The target is a bacterial DUF2147 domain-containing protein.

Target sequence: MKKLGLILALMAFSCVSYAQSITEGTWWNEEKTSRVQFYEQGGKMYGKIVWLSEPTENGKPKVDKNNPKEALKSKPLMGLVFLKGFEKDGEKSWEDGTIYDPRNGKTYSSEMTLVSADQLDVRGYIGISLIGRTSEFTRYKGN

Starting minibinder sequence: SEEDEAERMIIFLSELRERLLRSPDAGSPETQRLIELILEEAQELFDKYFPDFPFNFYDDDDQ

Predicted starting complex, target first:
Amino acid sequence: MKKLGLILALMAFSCVSYAQSITEGTWWNEEKTSRVQFYEQGGKMYGKIVWLSEPTENGKPKVDKNNPKEALKSKPLMGLVFLKGFEKDGEKSWEDGTIYDPRNGKTYSSEMTLVSADQLDVRGYIGISLIGRTSEFTRYKGN
Amino acid sequence: SEEDEAERMIIFLSELRERLLRSPDAGSPETQRLIELILEEAQELFDKYFPDFPFNFYDDDDQ
């Protein structure tokens, strides 16, 4: 009975301490046209496209055709790392990152805030953070 | 393009604002008014030239 009680307590503690990181699972963009997987590398946070609602154009995979580097224009949008280099600033925020927009080939400053377990606000901005707009990412709850 | 020029201007206005905030005169009413006007102009440019930012860049044409 003592060993079973301890086992149940350890399991309950593990469940309670099992906080969901933004790197667990994937996230819908606000328009639900893509899903994003976050991952850490070198102590910084990155985000890549892992699903697209329309993955092809004219029967071929969509590519990063407006990338400013010619050698990258033929790379697929699937798997594109478009959120880069975010530094954690507190428990629920990341700053000093960038967001790349493949429609115009431009990179903007970005920051992210975990508003709830299932909502991550991804903000792009120009110059200072006051001049920008926020996109609401939501956690994917699929199978 | 007009969007490229607007982006450059927003960055310039943002930098100017930050310099004014660090200046010895940052606390003066005149400097504070200038800081506010600079931000308002940068915001106006952003609203005019970047109406769909950040945007769904995988399925839609720009407006």
């Amino acid at each position: 009975m003592k060993k079973l009680g301890l086992i149940l307590a350890l399991m309950a503690f593990s469940c309670v301490s099992y906080a969901q990181s933004i790197t667990e699972g994937t996230w819908w963009n606000e328009e639900k046209t893509s899903r994003v997987q976050f991952y850490e590398q070198g102590g910084k946070m990155y985000g890549k496209i892992v699903w697209l609602s329309e993955p092809t154009e004219n029967g071929k995979p969509k590519v990063d055709k407006n990338n400013p580097k010619e050698a990258l224009k033929s790379k697929p949008l699937m798997g594109l790392v478009f959120l880069k280099g975010f530094e954690k600033d507190g428990e629920k925020s990341w700053e000093d990152g960038t967001i790349y927009d493949p429609r115009n080939g431009k990179t903007y400053s970005s920051e992210m805030t975990l508003v709830s377990a299932d909502q991550l606000d991804v903000r792009g901005y120009i110059g200072i953070s006051l001049i920008g707009r926020t996109s609401e990412f939501t956690r994917y709850k699929g199978n | 393009s007009e969007e490229d020029e607007a982006e450059r201007m927003i960055i310039f206005l943002s930098e100017l604002r930050e310099r004014l905030l660090r200046s010895p005169d940052a606390g003066s009413p005149e400097t504070q008014r200038l800081i506010e006007l600079i931000l308002e102009e940068a915001q106006e440019l952003f609203d005019k030239y970047f109406p769909d930012f950040p945007f769904n860049f995988y399925d839609d044409d720009d407006q």

All structures and outcomes described here are computed predictions, and none has been measured in an experiment.

## Trial 1: A42G

A42G removes a methyl group from the binder's second helix, where Ala42 rests against target Ile131. Relative to the starting design, the edit is predicted to benefit binding. Gly42 only grazes Ile131, while binder Gln43 trades its packing on that residue for a hydrogen bond to the backbone of target Gly132. Binder Asp47 gains a salt bridge with target Arg133, so the smaller residue may let the helix settle into better polar contacts. This variant becomes the template, the design on which further edits are made.

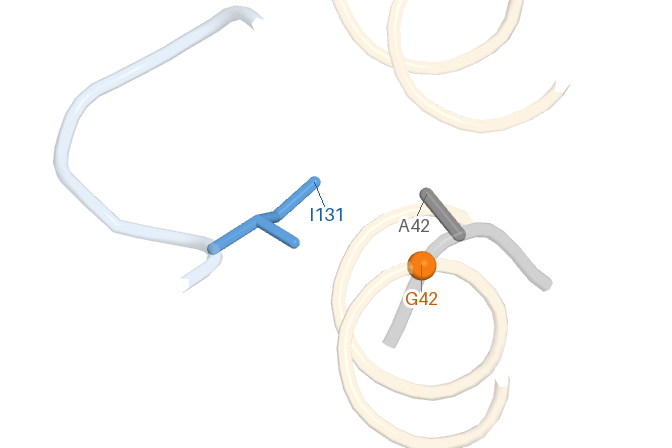
A42G beside target Ile131, with the old side chain in gray, the new residue in orange and the target in blue. Dashes in these pictures mark polar contacts in a single prediction; a bond that most other predictions lack is treated as absent in the text.

## Trial 2: F46E, F50A, P51M and F53Y

Binder Phe46, in the second helix, lies against target Ile126 and Ile131. In the following loop, Phe50 and Phe53 both meet target Tyr108, and Pro51 brushes target Arg133. Grafting the four edits onto the template is predicted to loosen its grip greatly. The variant cannot be placed reliably on the target. Stripping two aromatic rings from a hydrophobic surface while adding a charge is a plausible cause, although no single edit can be blamed.

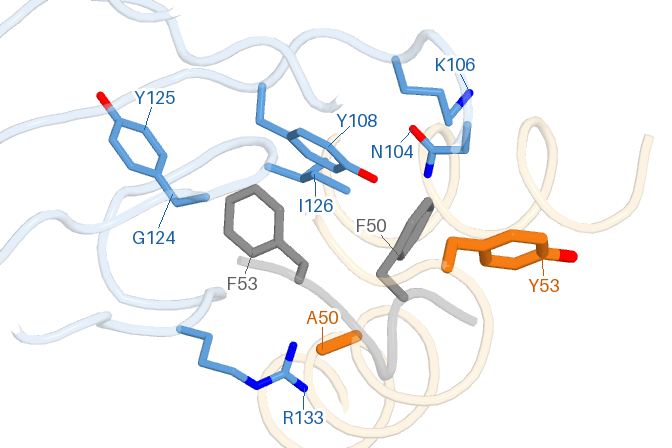
F53Y and F50A, with the variant superimposed on the template's pose near target Tyr108, Ile126 and Arg133.

## Trial 3: D62S

D62S alters the binder's tail, where Asp62 makes marginal contact with target Lys65 and Arg103. The variant is expected to bind about as tightly as the template and is not kept. Ser62 finds no lasting partner, which suggests that this charge contributes little.

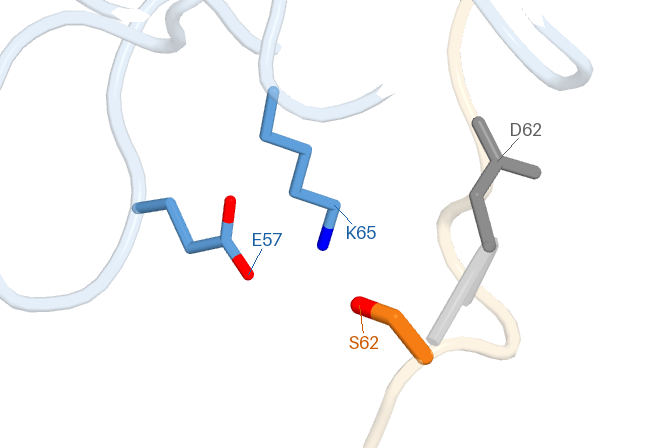
D62S near target Glu57 and Lys65, with the earlier binder superimposed on the new pose.

## Trial 4: I10V, F53H, Y58I and Q63L

Binder Ile10, in the first helix, contacts target Ile126 and Ile131, and Phe53 covers target Ile99, Tyr108, Gly124 and Arg133. Binder Tyr58 skims target Thr33, while Gln63 has no regular partner. Together the edits are predicted to be detrimental to binding. Val10 retains its contacts, Ile58 meets target Thr33 and Glu54, and Leu63 stays free. His53, however, leaves the hydrophobic patch, which may account for the decline.

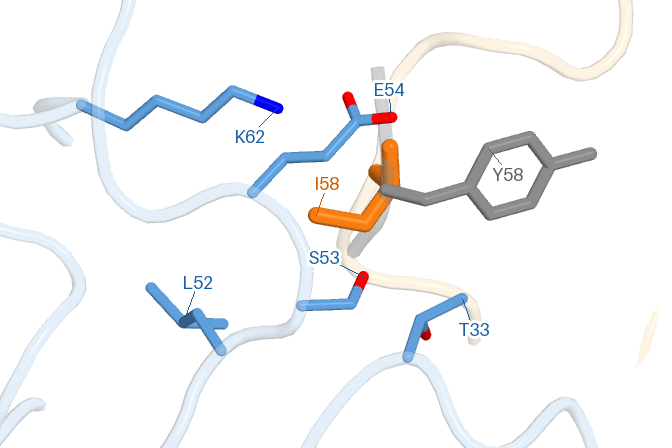
Y58I beside target Thr33, Ser53, Glu54 and Lys62.

## Trial 5: F50V

F50V shrinks a binder loop residue that lies against target Lys106, Tyr108 and Ile126. The edit leaves the template's modelled grip essentially unchanged and is not adopted. Val50 still touches Tyr108 and preserves a backbone hydrogen bond to target Arg133, so the full ring appears dispensable.

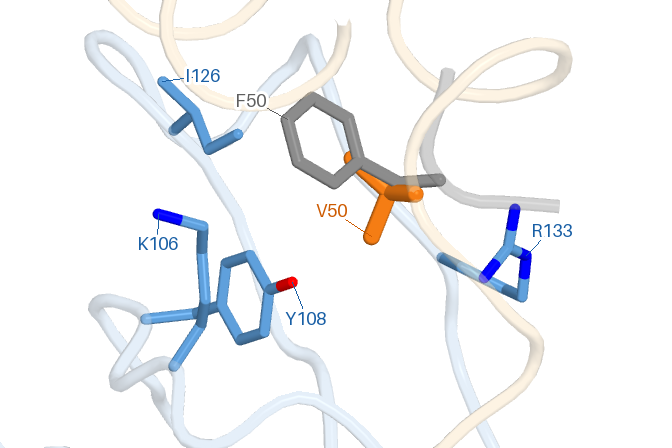
F50V among target Lys106, Tyr108, Ile126 and Arg133.

## Trial 6: R17M

R17M replaces an arginine in the binder's first helix that just reaches target Ile128 and Leu130. The variant is predicted to bind less tightly than the template. Met17 does settle against Ile128, so the contacts do not explain the loss.

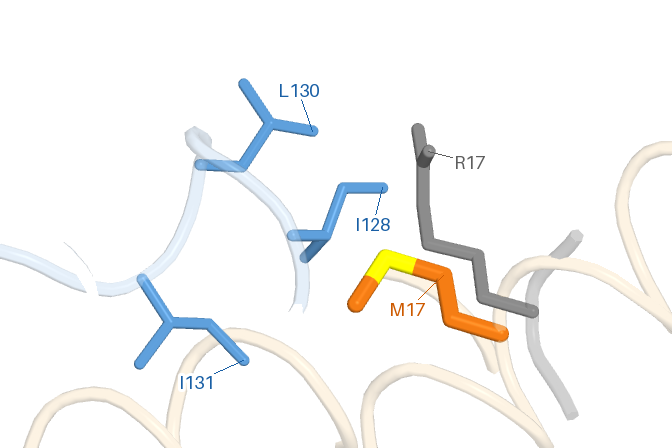
R17M beside target Ile128, Leu130 and Ile131.

## Trial 7: I10K, L39M, Y58L and D62L

Binder Ile10 and Leu39, one from each helix, together cover target Ile126, Leu130 and Ile131, whereas binder Tyr58 and Asp62 make only glancing contacts. Relative to the template, the combination is expected to be severely detrimental. No dependable bound arrangement emerges. Lys10 would bring a charge against the target's isoleucines, a likely penalty, but its effect is not isolated.

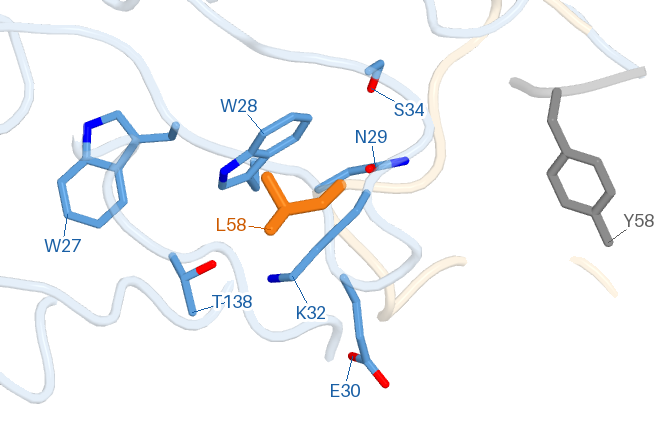
Y58L, with the variant superimposed on the template's pose near target Trp28, Asn29 and Ser34.

## Trial 8: I11A, F50L, F53L and D60E

Binder Phe50 and Phe53 share the surface around target Tyr108. Binder Ile11 lightly touches target Ile126, and binder Asp60 has no stable contact. Introducing these edits sharply loosens the template's predicted grip. Both leucines keep backbone hydrogen bonds to target Arg133, but Leu50 loses its packing and Leu53 no longer reaches target Ile99 or Gly124. Ala11 remains peripheral, while Glu60 approaches the like charge of target Glu54. Thinner packing and repulsion may both contribute.

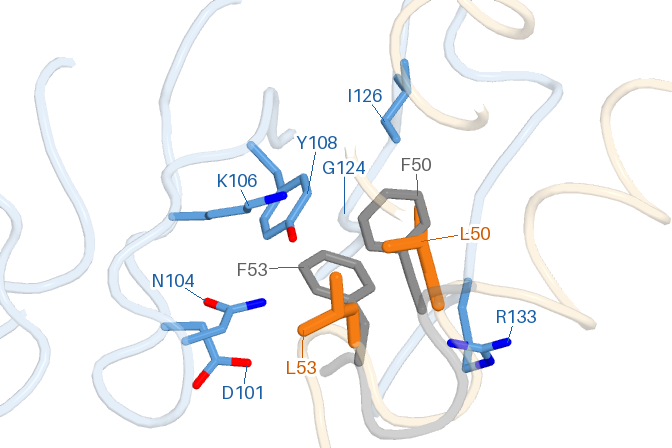
F53L and F50L near target Asp101, Lys106, Tyr108 and Arg133.

## Trial 9: L39F and F53M

Binder Leu39 sits against target Leu130 and Ile131, and binder Phe53 occupies the patch around target Ile99 and Tyr108. The double variant is computed to bind far less tightly than the template. Phe39 keeps the same partners, while Met53 retains Tyr108 but loses Ile99. Either added bulk on the helix or the missing ring in the loop could be responsible.

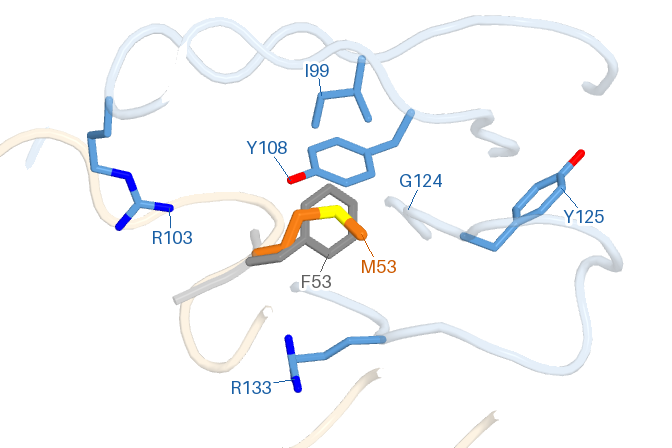
F53M beside target Ile99, Tyr108, Gly124 and Arg133.

## Trial 10: I10L, P51D, P54F and D62Y

Binder Ile10 bridges target Ile126 and Ile131, and binder Pro54 lies along target Arg133 to Ser135. Binder Pro51 and Asp62 are only loosely engaged. The set is predicted to harm binding. Asp51 gains a salt bridge with target Arg103 and Tyr62 meets target Lys65, but Leu10 loses Ile131. Phe54 moves onto target Tyr108 and Gly124 as binder Phe53 gives up target Ile99 and Gly124, suggesting that the two rings compete for one site.

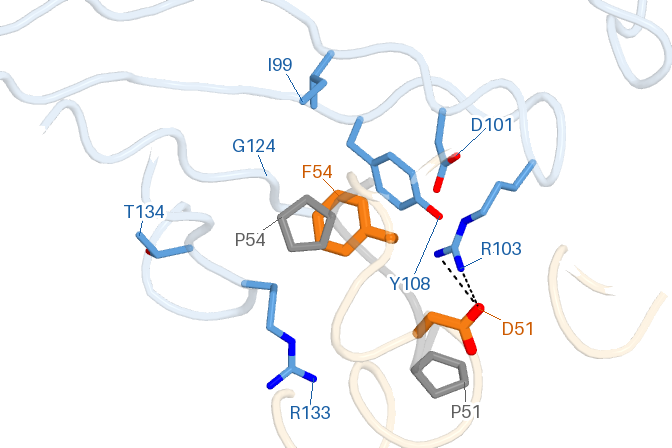
P54F and P51D near target Arg103, Tyr108, Gly124 and Arg133.

## Trial 11: F46I, F53I, F57H and Y58E

Binder Phe46 and Phe53 both lean on target Arg133, binder Phe57 contacts target Ile49, Phe82 and Pro102, and binder Tyr58 is peripheral. Grafting on all four edits leaves the predicted grip about the same, and the template stands. Ile46 and Ile53 preserve much of the hydrophobic packing, His57 makes backbone hydrogen bonds to target Glu31 and Arg103, and Glu58 grazes Glu31. The binder also shifts on the target, so gains may offset losses.

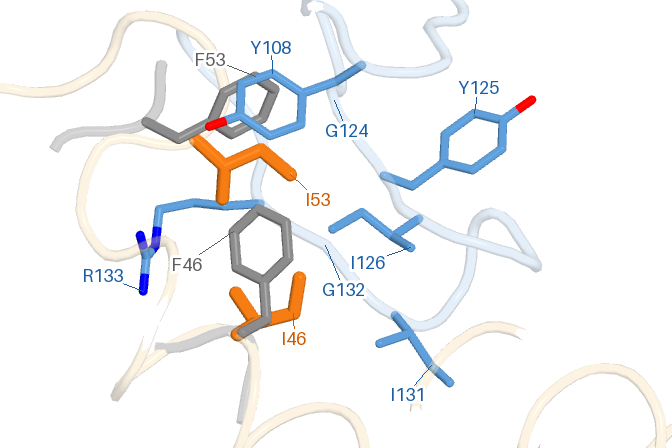
F53I and F46I against target Tyr108, Ile126, Ile131 and Arg133.

## Trial 12: N56H and F57H

In the binder's loop, Asn56 brushes target Thr33 and Arg103, while Phe57 nestles among target Ser34, Ile49, Phe82 and Pro102. The double histidine variant is expected to bind about as tightly as the template and is set aside. His57 abandons that site, but backbone hydrogen bonds from His56 to Thr33 and from His57 to Arg103 may compensate.

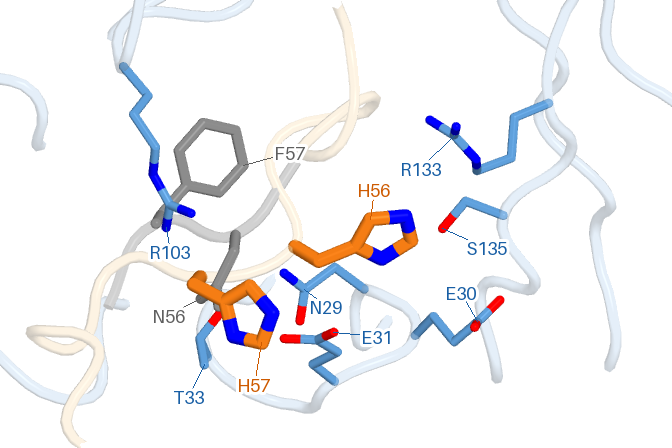
F57H and N56H near target Glu31, Thr33 and Arg103.

## Trial 13: D52Y and F55G

Binder Asp52 scarcely reaches target Arg103 and Arg133, and binder Phe55 rests on target Ile99 and Asp101. The pair of edits is predicted to be beneficial and enters the template. Tyr52 packs against target Ile99, Tyr108, Arg123, Gly124 and Arg133, and hydrogen-bonds to the backbone of target Val122 and Gly124. Gly55 keeps a backbone hydrogen bond to target Asn29 and adds one to target Ser34. Tyrosine seems well suited to a site that offers both nonpolar surface and free backbone groups, and glycine may give the loop room to adjust. Neither edit is tested alone.

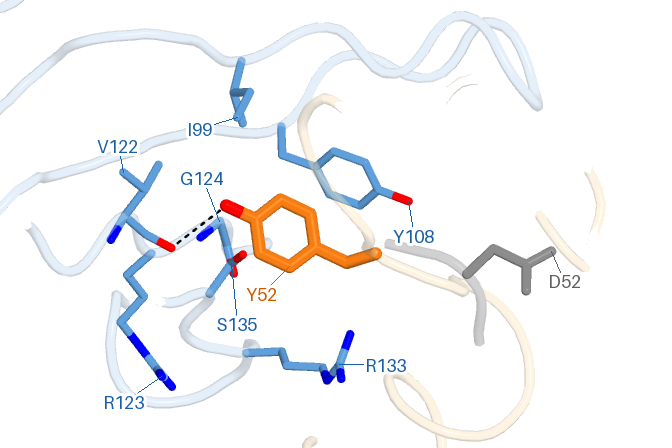
D52Y among target Ile99, Tyr108, Val122 and Gly124, with the earlier binder superimposed on the new pose.

## Trial 14: E3R, R17Y, Y58E and D59E

In the binder's first helix, Glu3 has no settled partner and Arg17 now contacts target Ile128. In its loop, Tyr58 meets target Thr33, Glu54 and Lys62, and Asp59 skims target Arg103. Adding the four edits improves the modelled grip, and all are carried forward. Arg3 hydrogen-bonds to the backbone of target Asn104, and Tyr17 spans target Ile128 and Leu130. Glu58 hydrogen-bonds to target Ser53, while Glu59 remains marginal. The new helix contacts may outweigh any repulsion between Glu58 and target Glu54, although individual contributions are unresolved.

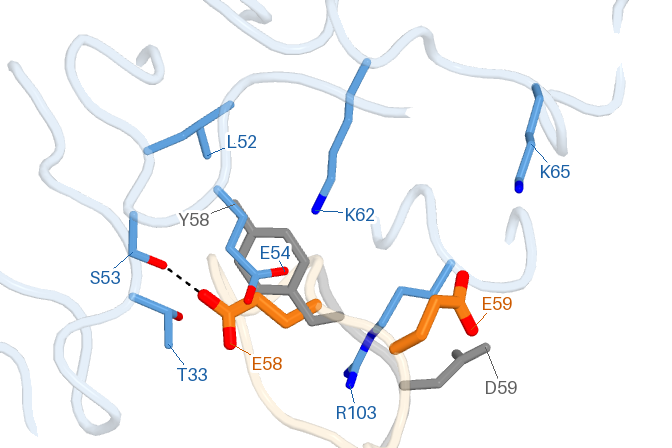
Y58E and D59E near target Thr33, Ser53, Glu54 and Lys65.

## Trial 15: I11L

I11L changes a residue in the binder's first helix that only just meets target Ile126. The variant's predicted affinity is about that of the template, which keeps Ile11. Leu11 sits more fully against Ile126, but binder Asn56 loses a backbone hydrogen bond to target Arg103, perhaps cancelling any gain.

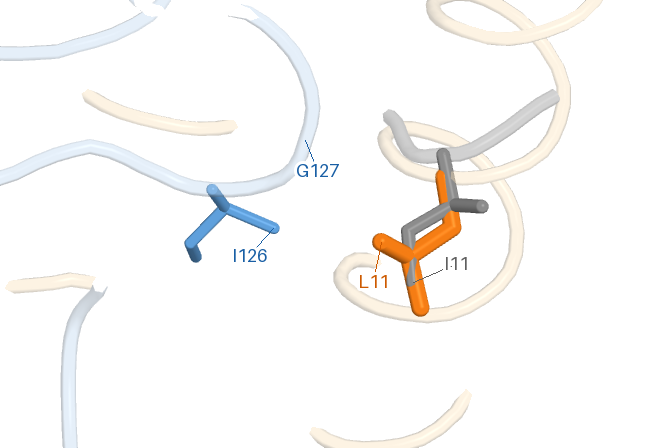
I11L beside target Ile126 and Gly127.

## Trial 16: E18Q and F57M

Binder Glu18 lies against target Ile128, and binder Phe57 is surrounded by target Ile49, Leu52, Leu77, Phe82 and Pro102. The edits are expected to be neutral for binding and are not retained. Gln18 preserves its contact and Met57 reaches all of those partners except Phe82, so a flexible hydrophobic chain appears to be an adequate substitute for the ring.

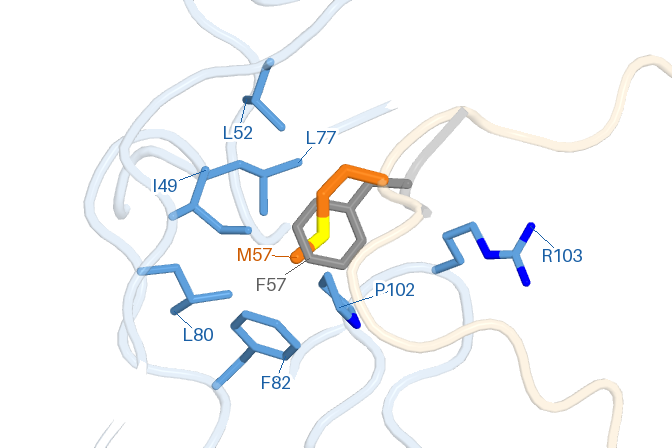
F57M among target Ile49, Leu52, Leu77, Phe82 and Pro102.

## Trial 17: L39F

L39F, now on its own, enlarges a residue in the binder's second helix that touches target Leu130. Grafting it onto the template is predicted to weaken the grip greatly. Phe39 still meets Leu130, so the contacts offer no clear explanation, although the ring may fit poorly there. The result suggests that L39F also contributes to the loss in trial 9.

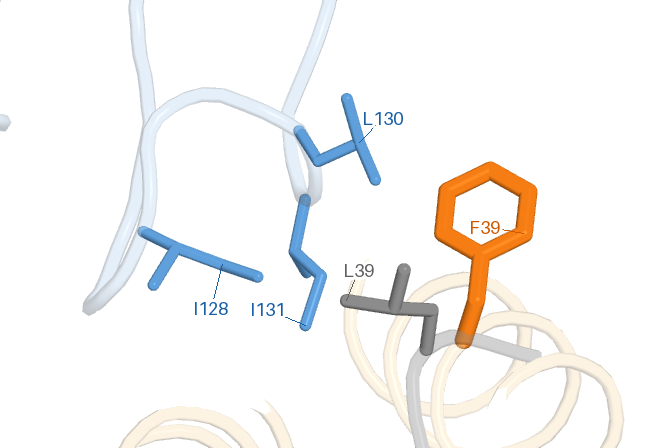
L39F beside target Ile128, Leu130 and Ile131.

## The final design and the target's preferences

The best design is the template from trial 14, which carries E3R, R17Y, A42G, D52Y, F55G, Y58E and D59E. Its interface is modelled with confidence, and it is predicted to bind far better than the starting design.

Final sequence: SERDEAERMIIFLSELYERLLRSPDAGSPETQRLIELILEEGQELFDKYFPYFPGNFEEDDDQ

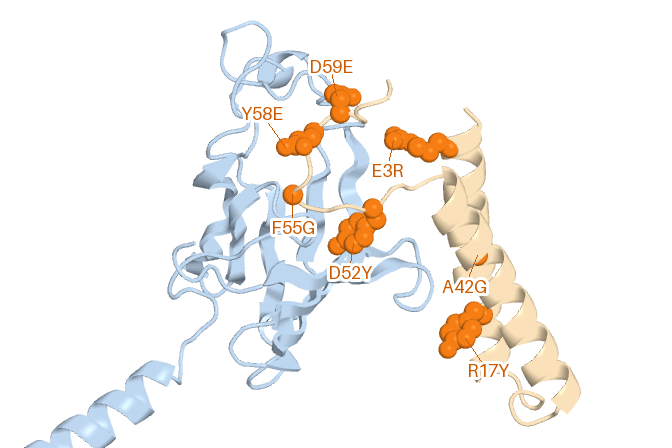
The final complex, with the target in pale blue, the binder in pale orange and side chains that differ from the start as orange spheres.

The predictions favor a binder whose helices cover the target's hydrophobic loop from Ile126 to Ile131, using Ile10, Tyr17, Leu39 and Phe46. Glycine at binder position 42 is the only gain traced to a single edit. Polar contacts border this surface, with binder Arg3, Glu7 and Gln43 engaging target Asn104, Lys106 and Gly132, respectively.

In the binder's loop, the predictions favor Tyr52 paired with Gly55, an arrangement that combines packing on target Ile99 and Tyr108 with hydrogen bonds to the target backbone. Phe50 and Phe57 add hydrophobic contact but are more tolerant: valine serves at position 50, and methionine or histidine at 57 appears in neutral combinations.

The clearest things to avoid in the binder are phenylalanine at position 39 and methionine at 17, each predicted to weaken binding alone. With less certainty, because the evidence comes from combined edits, the predictions also disfavor charges at positions 10 and 46 and the replacement of Phe50 and Phe53 together.